# Reading a minibinder interface on a chalcone isomerase domain

The target is a chalcone isomerase domain-containing protein from Asticcacaulis benevestitus, possibly a single domain of the full protein.

Target sequence: MASAHAAAADTREPLTLVPGARKVGGARLKIMLVPVFDLTLYGPQGQWRAEEPFALRVDYLRALNGRAMAQHAADEISHQGFGDTQRLTAWQTQLKAILPDVLPGDRMTAVRDSTGATLFFKDKRSIGRIADTDFGRHFFAICLAPETSRPDLRRGLLGQG

The starting design is a minibinder of 74 residues: EKKKRSEEELKRYRKENKAIKKRFAKAYMEIAADGDRGEEEDDEMRWIRHIFEMFFSDDDDEESKELLKLMKAQ

Here is the predicted structure of the unmutated complex.
Amino acid sequence: MASAHAAAADTREPLTLVPGARKVGGARLKIMLVPVFDLTLYGPQGQWRAEEPFALRVDYLRALNGRAMAQHAADEISHQGFGDTQRLTAWQTQLKAILPDVLPGDRMTAVRDSTGATLFFKDKRSIGRIADTDFGRHFFAICLAPETSRPDLRRGLLGQG
Amino acid sequence: EKKKRSEEELKRYRKENKAIKKRFAKAYMEIAADGDRGEEEDDEMRWIRHIFEMFFSDDDDEESKELLKLMKAQ
């Protein structure tokens, strides 16, 4: 089927990359009682398996700096024990090129696709891709690994309250 | 109308963040000054600093920049 028009040429619903996508769970990040963003996790039939496709959707509640978000992701990957500084620096550079500044009401989605690559969307617009499967593993581990610095977010995302 | 994006709206969001940044900097410094916590930045302090940094924009005033310097010196 042809695209609706040129403005939508790179537009698609990111959840279509996750077969049978249903909500697994969600959580709100609050820091000192300040709501920052809402996370929603989608997986096949509402189940999350790290080695299958899934999507993490972020609904922003504050204006945030994209470069700082990239730095934060890299810092958290490092804190979880990833010690390859050259790869981490390269990933941070890629994230800084991908992640835009956001405003309240903006939505981004990060998708692990069937190849293990990580695809980034702002709403339905593709804004970047990182093919390195190790990046995706560590990036999504920030909120989803048992050793996360935010077990409250993990519990919500996995539907465990 | 939640989709409307204007310069006036952006200015309002940044003003709202400015007050929050001050609260975050104060809290970070109070936690860092607590003698019972040790010297290391823990998860709570790190997330406060990260969100503080995420609230920065190119037009932040000198006060906000100075607060960031103080937080990083801890």
């Amino acid at each position: 089927m042809a695209s609706a028009h040129a403005a939508a040429a790179d537009t698609r619903e990111p959840l279509t990359l996750v077969p049978g996508a249903r909500k697994v769970g969600g959580a709100r990040l609050k820091i000192m009682l300040v709501p920052v963003f809402d996370l929603t996790l989608y997986g096949p039939q509402g189940q999350w398996r790290a080695e299958e496709p899934f999507a993490l959707r972020v609904d922003y509640l504050r204006a945030l700096n994209g470069r700082a978000m990239a730095q934060h992701a890299a810092d958290e990957i490092s804190h979880q024990g990833f010690g390859d500084t050259q790869r981490l620096t390269a990933w941070q550079t890629q994230l800084k090129a991908i992640l835009p500044d956001v405003l309240p009401g903006d939505r981004m989605t990060a998708v692990r696709d069937s190849t293990g690559a990580t695809l980034f969307f702002k709403d339905k617009r593709s804004i970047g891709r990182i093919a390195d499967t190790d990046f995706g593993r560590h990036f999504f581990a920030i909120c989803l690994a048992p050793e996360t610095s935010r077990p409250d977010l993990r519990r919500g995302l996995l539907g465990q309250g | 109308e939640k989709k409307k994006r204007s310069e006036e709206e952006l200015k309002r969001y940044r003003k709202e963040n400015k007050a929050i940044k001050k609260r975050f900097a104060k809290a970070y410094m109070e936690i860092a000054a607590d003698g019972d916590r040790g010297e290391e930045e823990d998860d709570e302090m790190r997330w406060i600093r990260h969100i503080f940094e995420m609230f920065f924009s190119d037009d932040d005033d000198e006060e906000s920049k100075e607060l960031l310097k103080l937080m990083k010196a801890q």

The target site combines hydrophobic strand residues (Leu29, Ile31, Val34, Val36 and Phe37) with a helical stretch from Ala68 to His79. Loops add Met32, Arg62 through Asn65, Leu103, Pro104, Ser149 and Arg150. The binder meets this surface mainly through its first two helices and the loop after the second.

All structures and outcomes here are computed, so treat them as plausible predictions that no experiment has checked. Each candidate makes substitutions in the binder and is compared with the best design so far.

## The hydrophobic strands and the neighboring loop

The first candidate combines Lys4Asn and Ile51Phe, and predicted binding is improved. Binder position 4, in helix 1, has no steady target contact as either residue. In helix 2, Ile51 packs against target Ile31 and Val36, while Phe51 also reaches Leu29 and Phe37. The aromatic ring probably fills this hydrophobic patch more completely, although the substitutions are not tested separately. Both are carried forward.

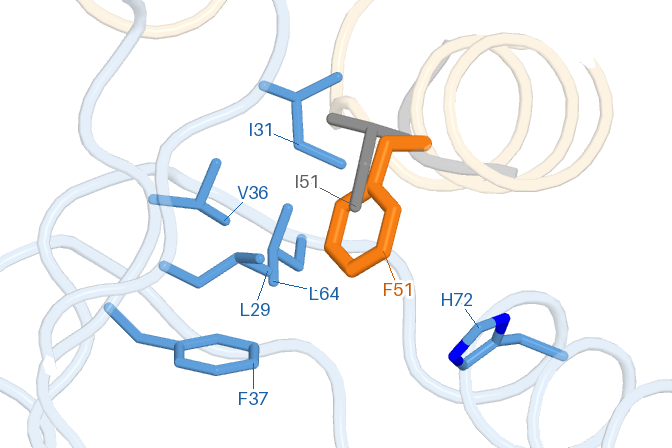
Ile51Phe beside target Leu29, Ile31, Val36 and Phe37, with the old side chain in gray, the new one in orange and target residues in blue. Throughout, dashed lines are the polar contacts of just the one model drawn; a bond that most other predictions lack is treated as absent in the text.

Ile20Val, in helix 1, leaves predicted binding essentially unchanged. Valine is one carbon smaller but still rests on target Val34. A salt bridge from binder Glu16 to target Arg62 disappears at no evident cost. Ile20 stays.

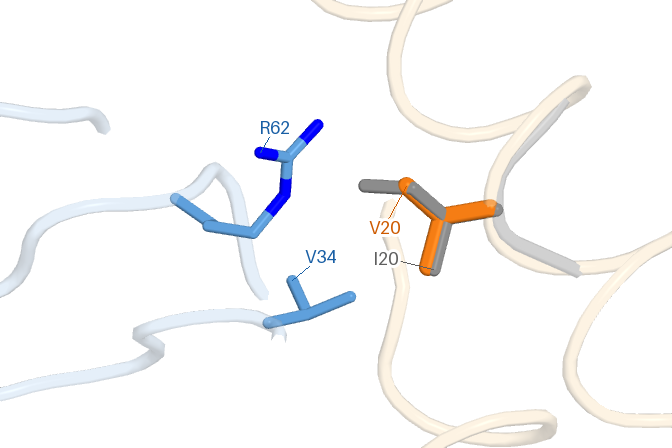
Ile20Val near target Val34 and Arg62.

With Ser57Ile, the candidate scores above the best design so far. Ser57, in the loop after helix 2, has no lasting contact, whereas isoleucine packs against target Ala63 and Leu64. Nearby hydrogen bonds rearrange, but the likely gain comes from giving the binder loop a nonpolar surface to bury. Ile57 joins Asn4 and Phe51 in the best design so far.

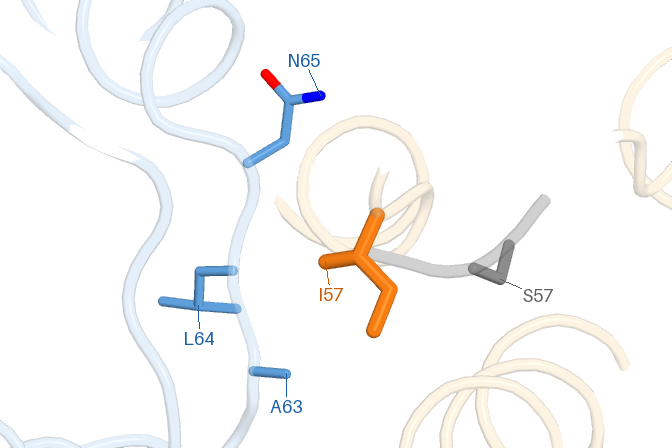
Ser57Ile near target Ala63, Leu64 and Asn65, with the old binder laid onto the new pose.

## Helix 2 and its flanks

Ile48Met together with Glu53Asn ranks lower and is dropped. Both sit in helix 2, and their contacts hardly change: residue 48 still lies against target Met32, and residue 53 only grazes Asn65 and Ala68. Elsewhere, binder Tyr13 and Ile57 lose touch with target Ala63, and the backbone of binder Phe56 loses its hydrogen bond to target Asn65. A loosened hold on that loop may explain the result, but neither substitution can be singled out.

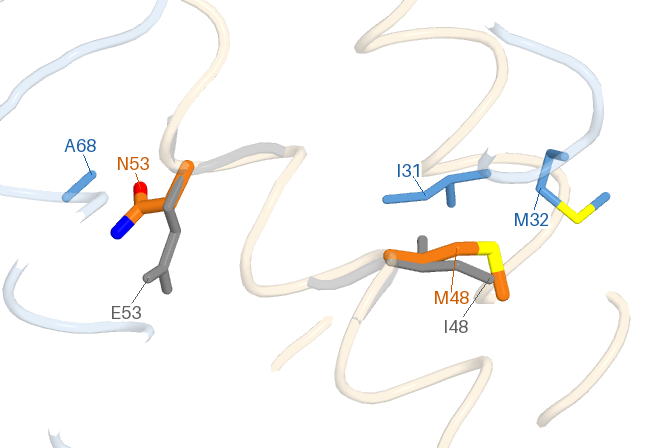
Ile48Met and Glu53Asn with target Ile31, Met32 and Ala68.

Glu44Lys scores about level with the best design so far and is not kept. Either side chain merely brushes target Met32 from helix 2, so the reversed charge probably has little to act on. Binder Asp58 comes close to the like-charged target Asp101, without a clear penalty.

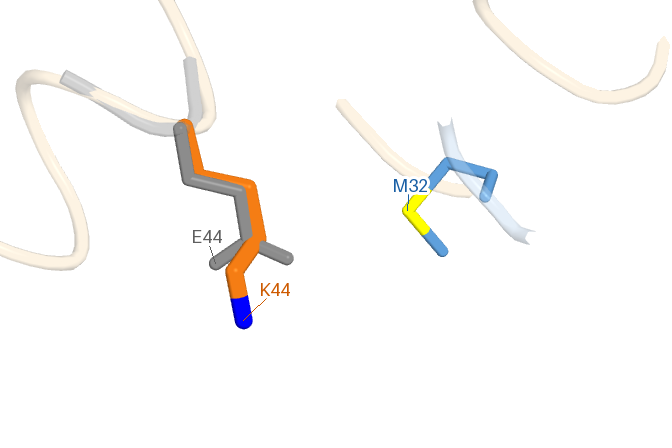
Glu44Lys beside target Met32.

Predicted binding is reduced when Glu44Leu is paired with Phe55Trp, and neither is retained. Leu44 makes no steady contact. At the end of helix 2, Trp55 keeps phenylalanine's packing against target Arg62 and Leu64 and adds Val36, while binder Phe51 loses contact with target His72. The larger ring may fit less comfortably despite touching more, though Leu44 could also contribute.

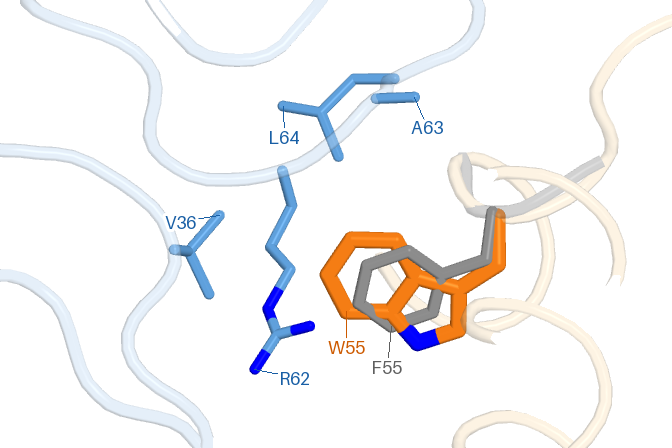
Phe55Trp among target Val36, Arg62, Ala63 and Leu64.

Arg23Lys with Ile48Leu makes no appreciable difference to predicted binding. In helix 1, Arg23 only skims target Met32 and Val34, whereas lysine packs on Met32 and hydrogen-bonds to its backbone. Leu48 keeps its contact with target Met32 and adds Ile31. These extra contacts bring no net advantage, so the pair is left behind.

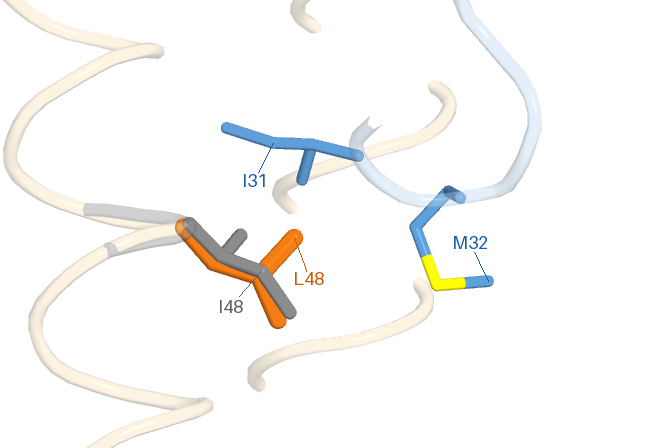
Ile48Leu next to target Ile31 and Met32.

## The target loops and the polar helix

The candidate carrying Tyr13Lys and Arg46Leu scores far below the best design so far and is discarded. In helix 1, Tyr13 spans target Ala63, Leu103 and Pro104, but lysine retains only Pro104. In helix 2, Arg46 forms a salt bridge with target Glu76 and a hydrogen bond with His79, while leucine can only pack against His79. A broad ring and a charge pair are lost together, and either or both could account for the fall.

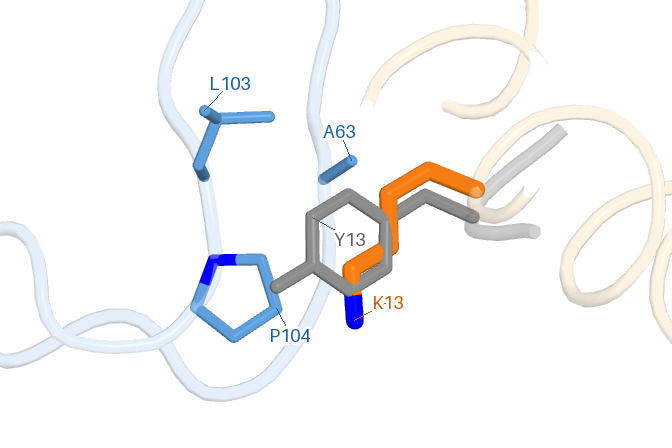
Tyr13Lys with target Ala63, Leu103 and Pro104.

Phe55Ile alone sharply reduces predicted binding. Phenylalanine packs against target Arg62 and Leu64, whereas the shorter, branched isoleucine makes only glancing contact with Ala63 and Leu64. Binder Phe51 trades target Leu29 for Val34 and Arg62, and binder Asn17 loses its hydrogen bond to the target Ala63 backbone. Hydrophobicity seems insufficient here without the right shape and reach. Phe55 stays.

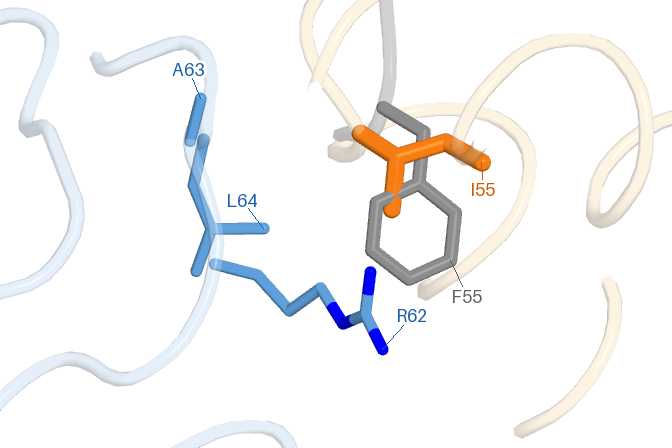
Phe55Ile facing target Arg62, Ala63 and Leu64.

Combining His50Lys with Glu53Tyr ranks much lower, and both are set aside. His50, in helix 2, packs against and hydrogen-bonds to target His72 and Asp75. Lysine keeps the packing but exchanges those hydrogen bonds for a salt bridge to Asp75, and binder Trp47 loses its hydrogen bond to target Glu76. Tyr53 scarcely reaches target Ala68. Histidine's compact ring may suit this polar surface better than a flexible charged chain, although tyrosine's share in the result is unknown.

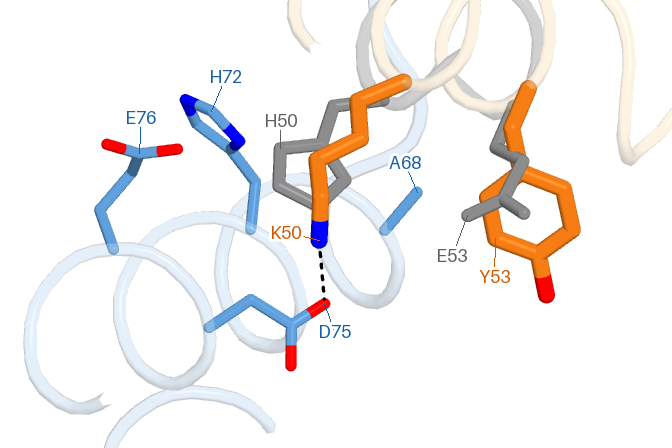
His50Lys and Glu53Tyr along target Ala68, His72, Asp75 and Glu76.

## Around the rim of the site

Ile48Ser plus Phe56Leu scores below the best design so far and goes no further. The small, polar serine gives up isoleucine's packing on target Met32. Loop residue 56 still bonds to target Asn65 through its backbone, which either amino acid can do. Lost hydrophobic cover for Met32 is a plausible cause, but Leu56 might also alter the binder's own packing.

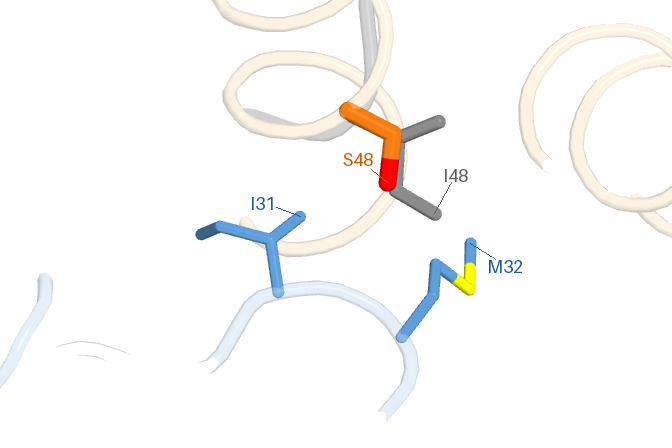
Ile48Ser beside target Ile31 and Met32.

For Leu10Tyr, predicted binding is about the same. From helix 1, tyrosine packs on target Leu103, which leucine only just reaches. Binder Glu16 regains its salt bridge to target Arg62, while binder Phe51 loses His72 on the target. These changes may offset each other or simply matter little, and Leu10 remains.

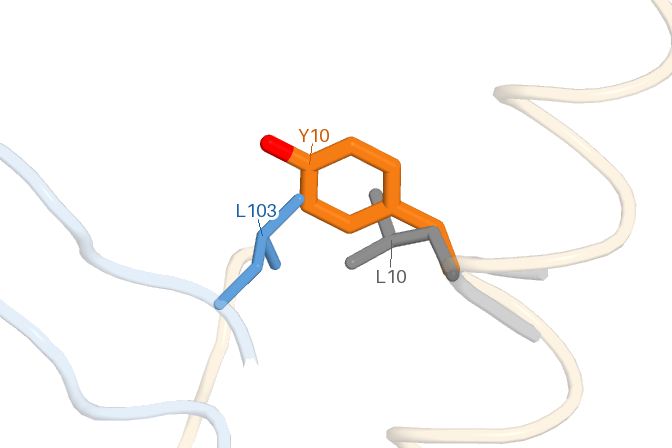
Leu10Tyr next to target Leu103.

## The middle of helix 2 and its neighbors

Arg46Thr with Phe51Leu ranks lower and is not adopted. Thr46 has no steady contact, giving up arginine's links to target Glu76 and His79. Leu51 touches target His72 but leaves Leu29, Ile31, Val36 and Phe37. The whole binder shifts, and its Phe24 and Ala27 lose packing on target Val34 and Met32, respectively. Shortening both side chains probably removes anchors that hold the binder in place.

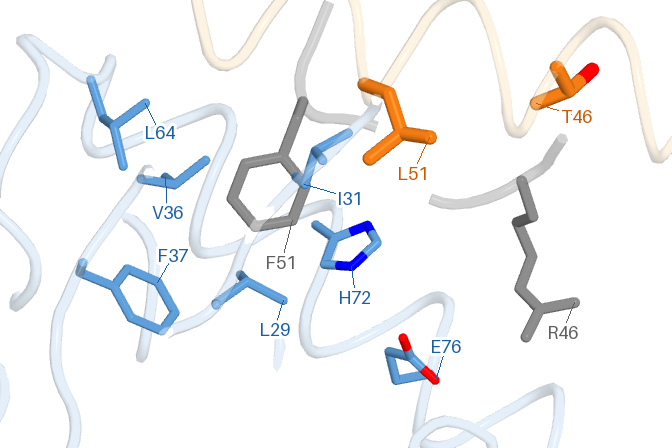
Phe51Leu and Arg46Thr with target Leu29, Ile31, Val36, Phe37, His72 and Glu76.

Predicted binding is greatly reduced by Glu53Met with Phe55Trp, so both are dropped. Met53, like glutamate, only grazes target Asn65 and Ala68. This time Trp55 keeps target Arg62 but loses Leu64, and binder Tyr13 and Asn17 both lose their contacts with target Ala63. Both candidates containing Trp55 rank lower, suggesting that the ring is too bulky here, though neither tests it alone.

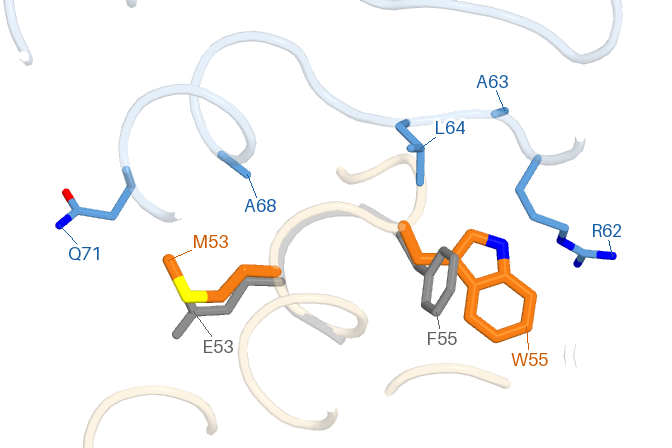
Phe55Trp and Glu53Met near target Arg62, Ala63, Leu64 and Ala68.

Phe51Trp combined with Met54Arg scores below the best design so far, and neither is kept. Trp51 still contacts target Leu29, Ile31 and Val36 but misses Phe37 and His72. Arg54, also in helix 2, preserves methionine's backbone hydrogen bond to target Asn65 and its packing on Ala68, Met69 and His72, but loses Leu64. A poorly fitting ring, a charge in largely nonpolar surroundings, or both may be responsible.

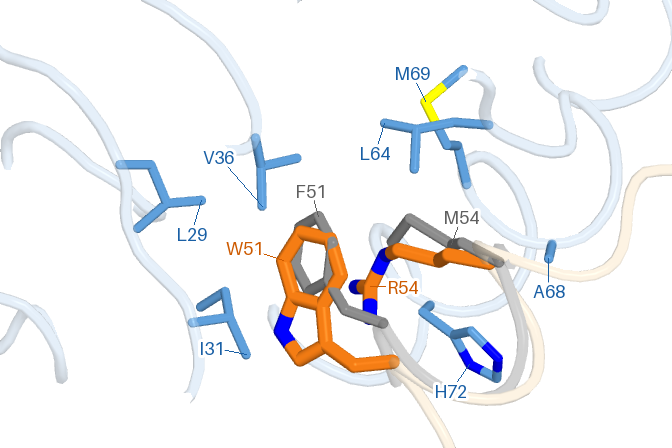
Met54Arg and Phe51Trp among target Leu29, Ile31, Val36, Leu64, Met69 and His72.

Glu53Ser leaves predicted binding effectively unchanged and is not carried forward. Both residues sit at the fringe of target Asn65 and Ala68, and no other contacts change. Glutamate's charge thus appears dispensable, though this does not establish that Asn, Tyr or Met is harmless here.

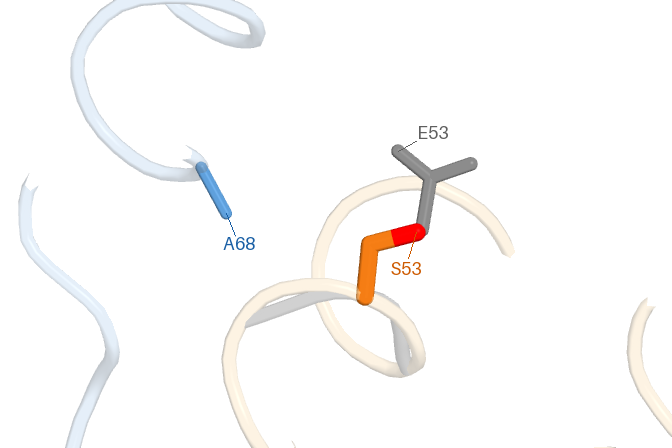
Glu53Ser beside target Ala68.

Ile20Phe with Ile48Val ranks about equal to the best design so far, which stays as it is. Phe20 packs on target Val34 and Arg62, as isoleucine does, and Val48 maintains contact with target Met32. Both positions seem to accept some variation in hydrophobic size. Binder Phe51 again loses target His72, so that contact alone is a weak explanation for the earlier declines.

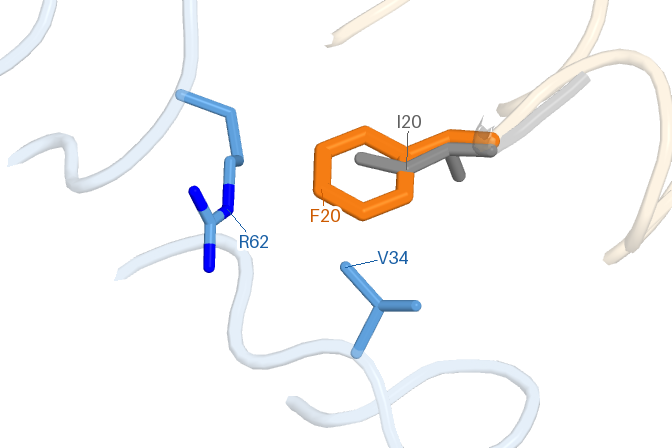
Ile20Phe against target Val34 and Arg62.

With Arg46Tyr, predicted binding is reduced, and arginine is retained. Tyrosine packs against and hydrogen-bonds to target Glu76, but it cannot form a salt bridge and no longer contacts His79. Binder Trp47 also loses its contacts with target Glu76. This single substitution suggests that arginine's charge and reach matter, consistent with the lower ranks of the Leu46 and Thr46 candidates.

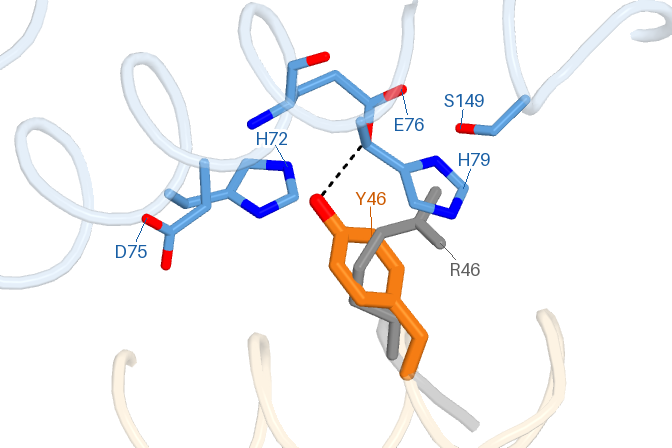
Arg46Tyr near target His72, Asp75, Glu76, His79 and Ser149.

## What this target wants from a binder

The best design overall carries Lys4Asn, Ile51Phe and Ser57Ile. It ranks above the starting design, and its interface is predicted with confidence.

Final sequence: EKKNRSEEELKRYRKENKAIKKRFAKAYMEIAADGDRGEEEDDEMRWIRHFFEMFFIDDDDEESKELLKLMKAQ

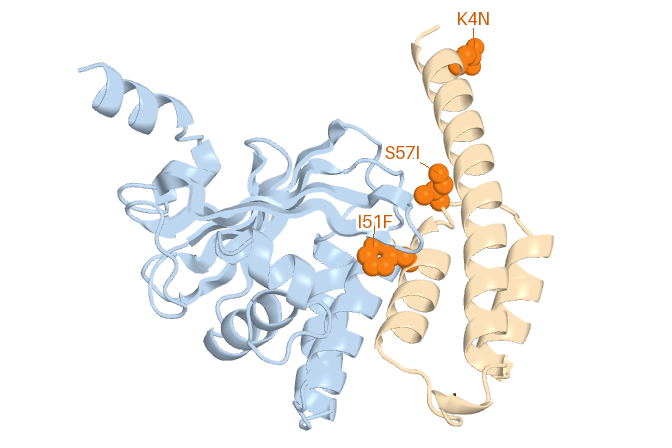
The final complex, with the target in pale blue, the binder in pale orange and side chains that differ from the start as orange spheres.

The predictions favor a well-fitted hydrophobic center: binder Phe51 on the target strands, Phe55 against target Arg62 and Leu64, and Ile57 on target Ala63 and Leu64. Along the target helix, they favor the long, positive binder Arg46 opposite Glu76 and His79. Evidence from paired substitutions also supports the binder's hydrogen-bonding His50, nonpolar Met54 and aromatic Tyr13. Binder Asn17, Phe24 and Trp47 contribute modelled contacts too, but are never varied.

There is more freedom elsewhere in the binder. Position 20 tolerates Val or Phe, and position 48 tolerates Leu or Val, although candidates with Met or Ser there rank lower. Tyr10, Lys23, Lys44 and Ser53 all appear roughly neutral.

The predictions argue against replacing either central phenylalanine with an aliphatic residue or tryptophan, and against removing the positive charge at binder position 46. They favor side chains that match the shape and chemistry of the target surface, since added bulk or an extra contact often brings no gain.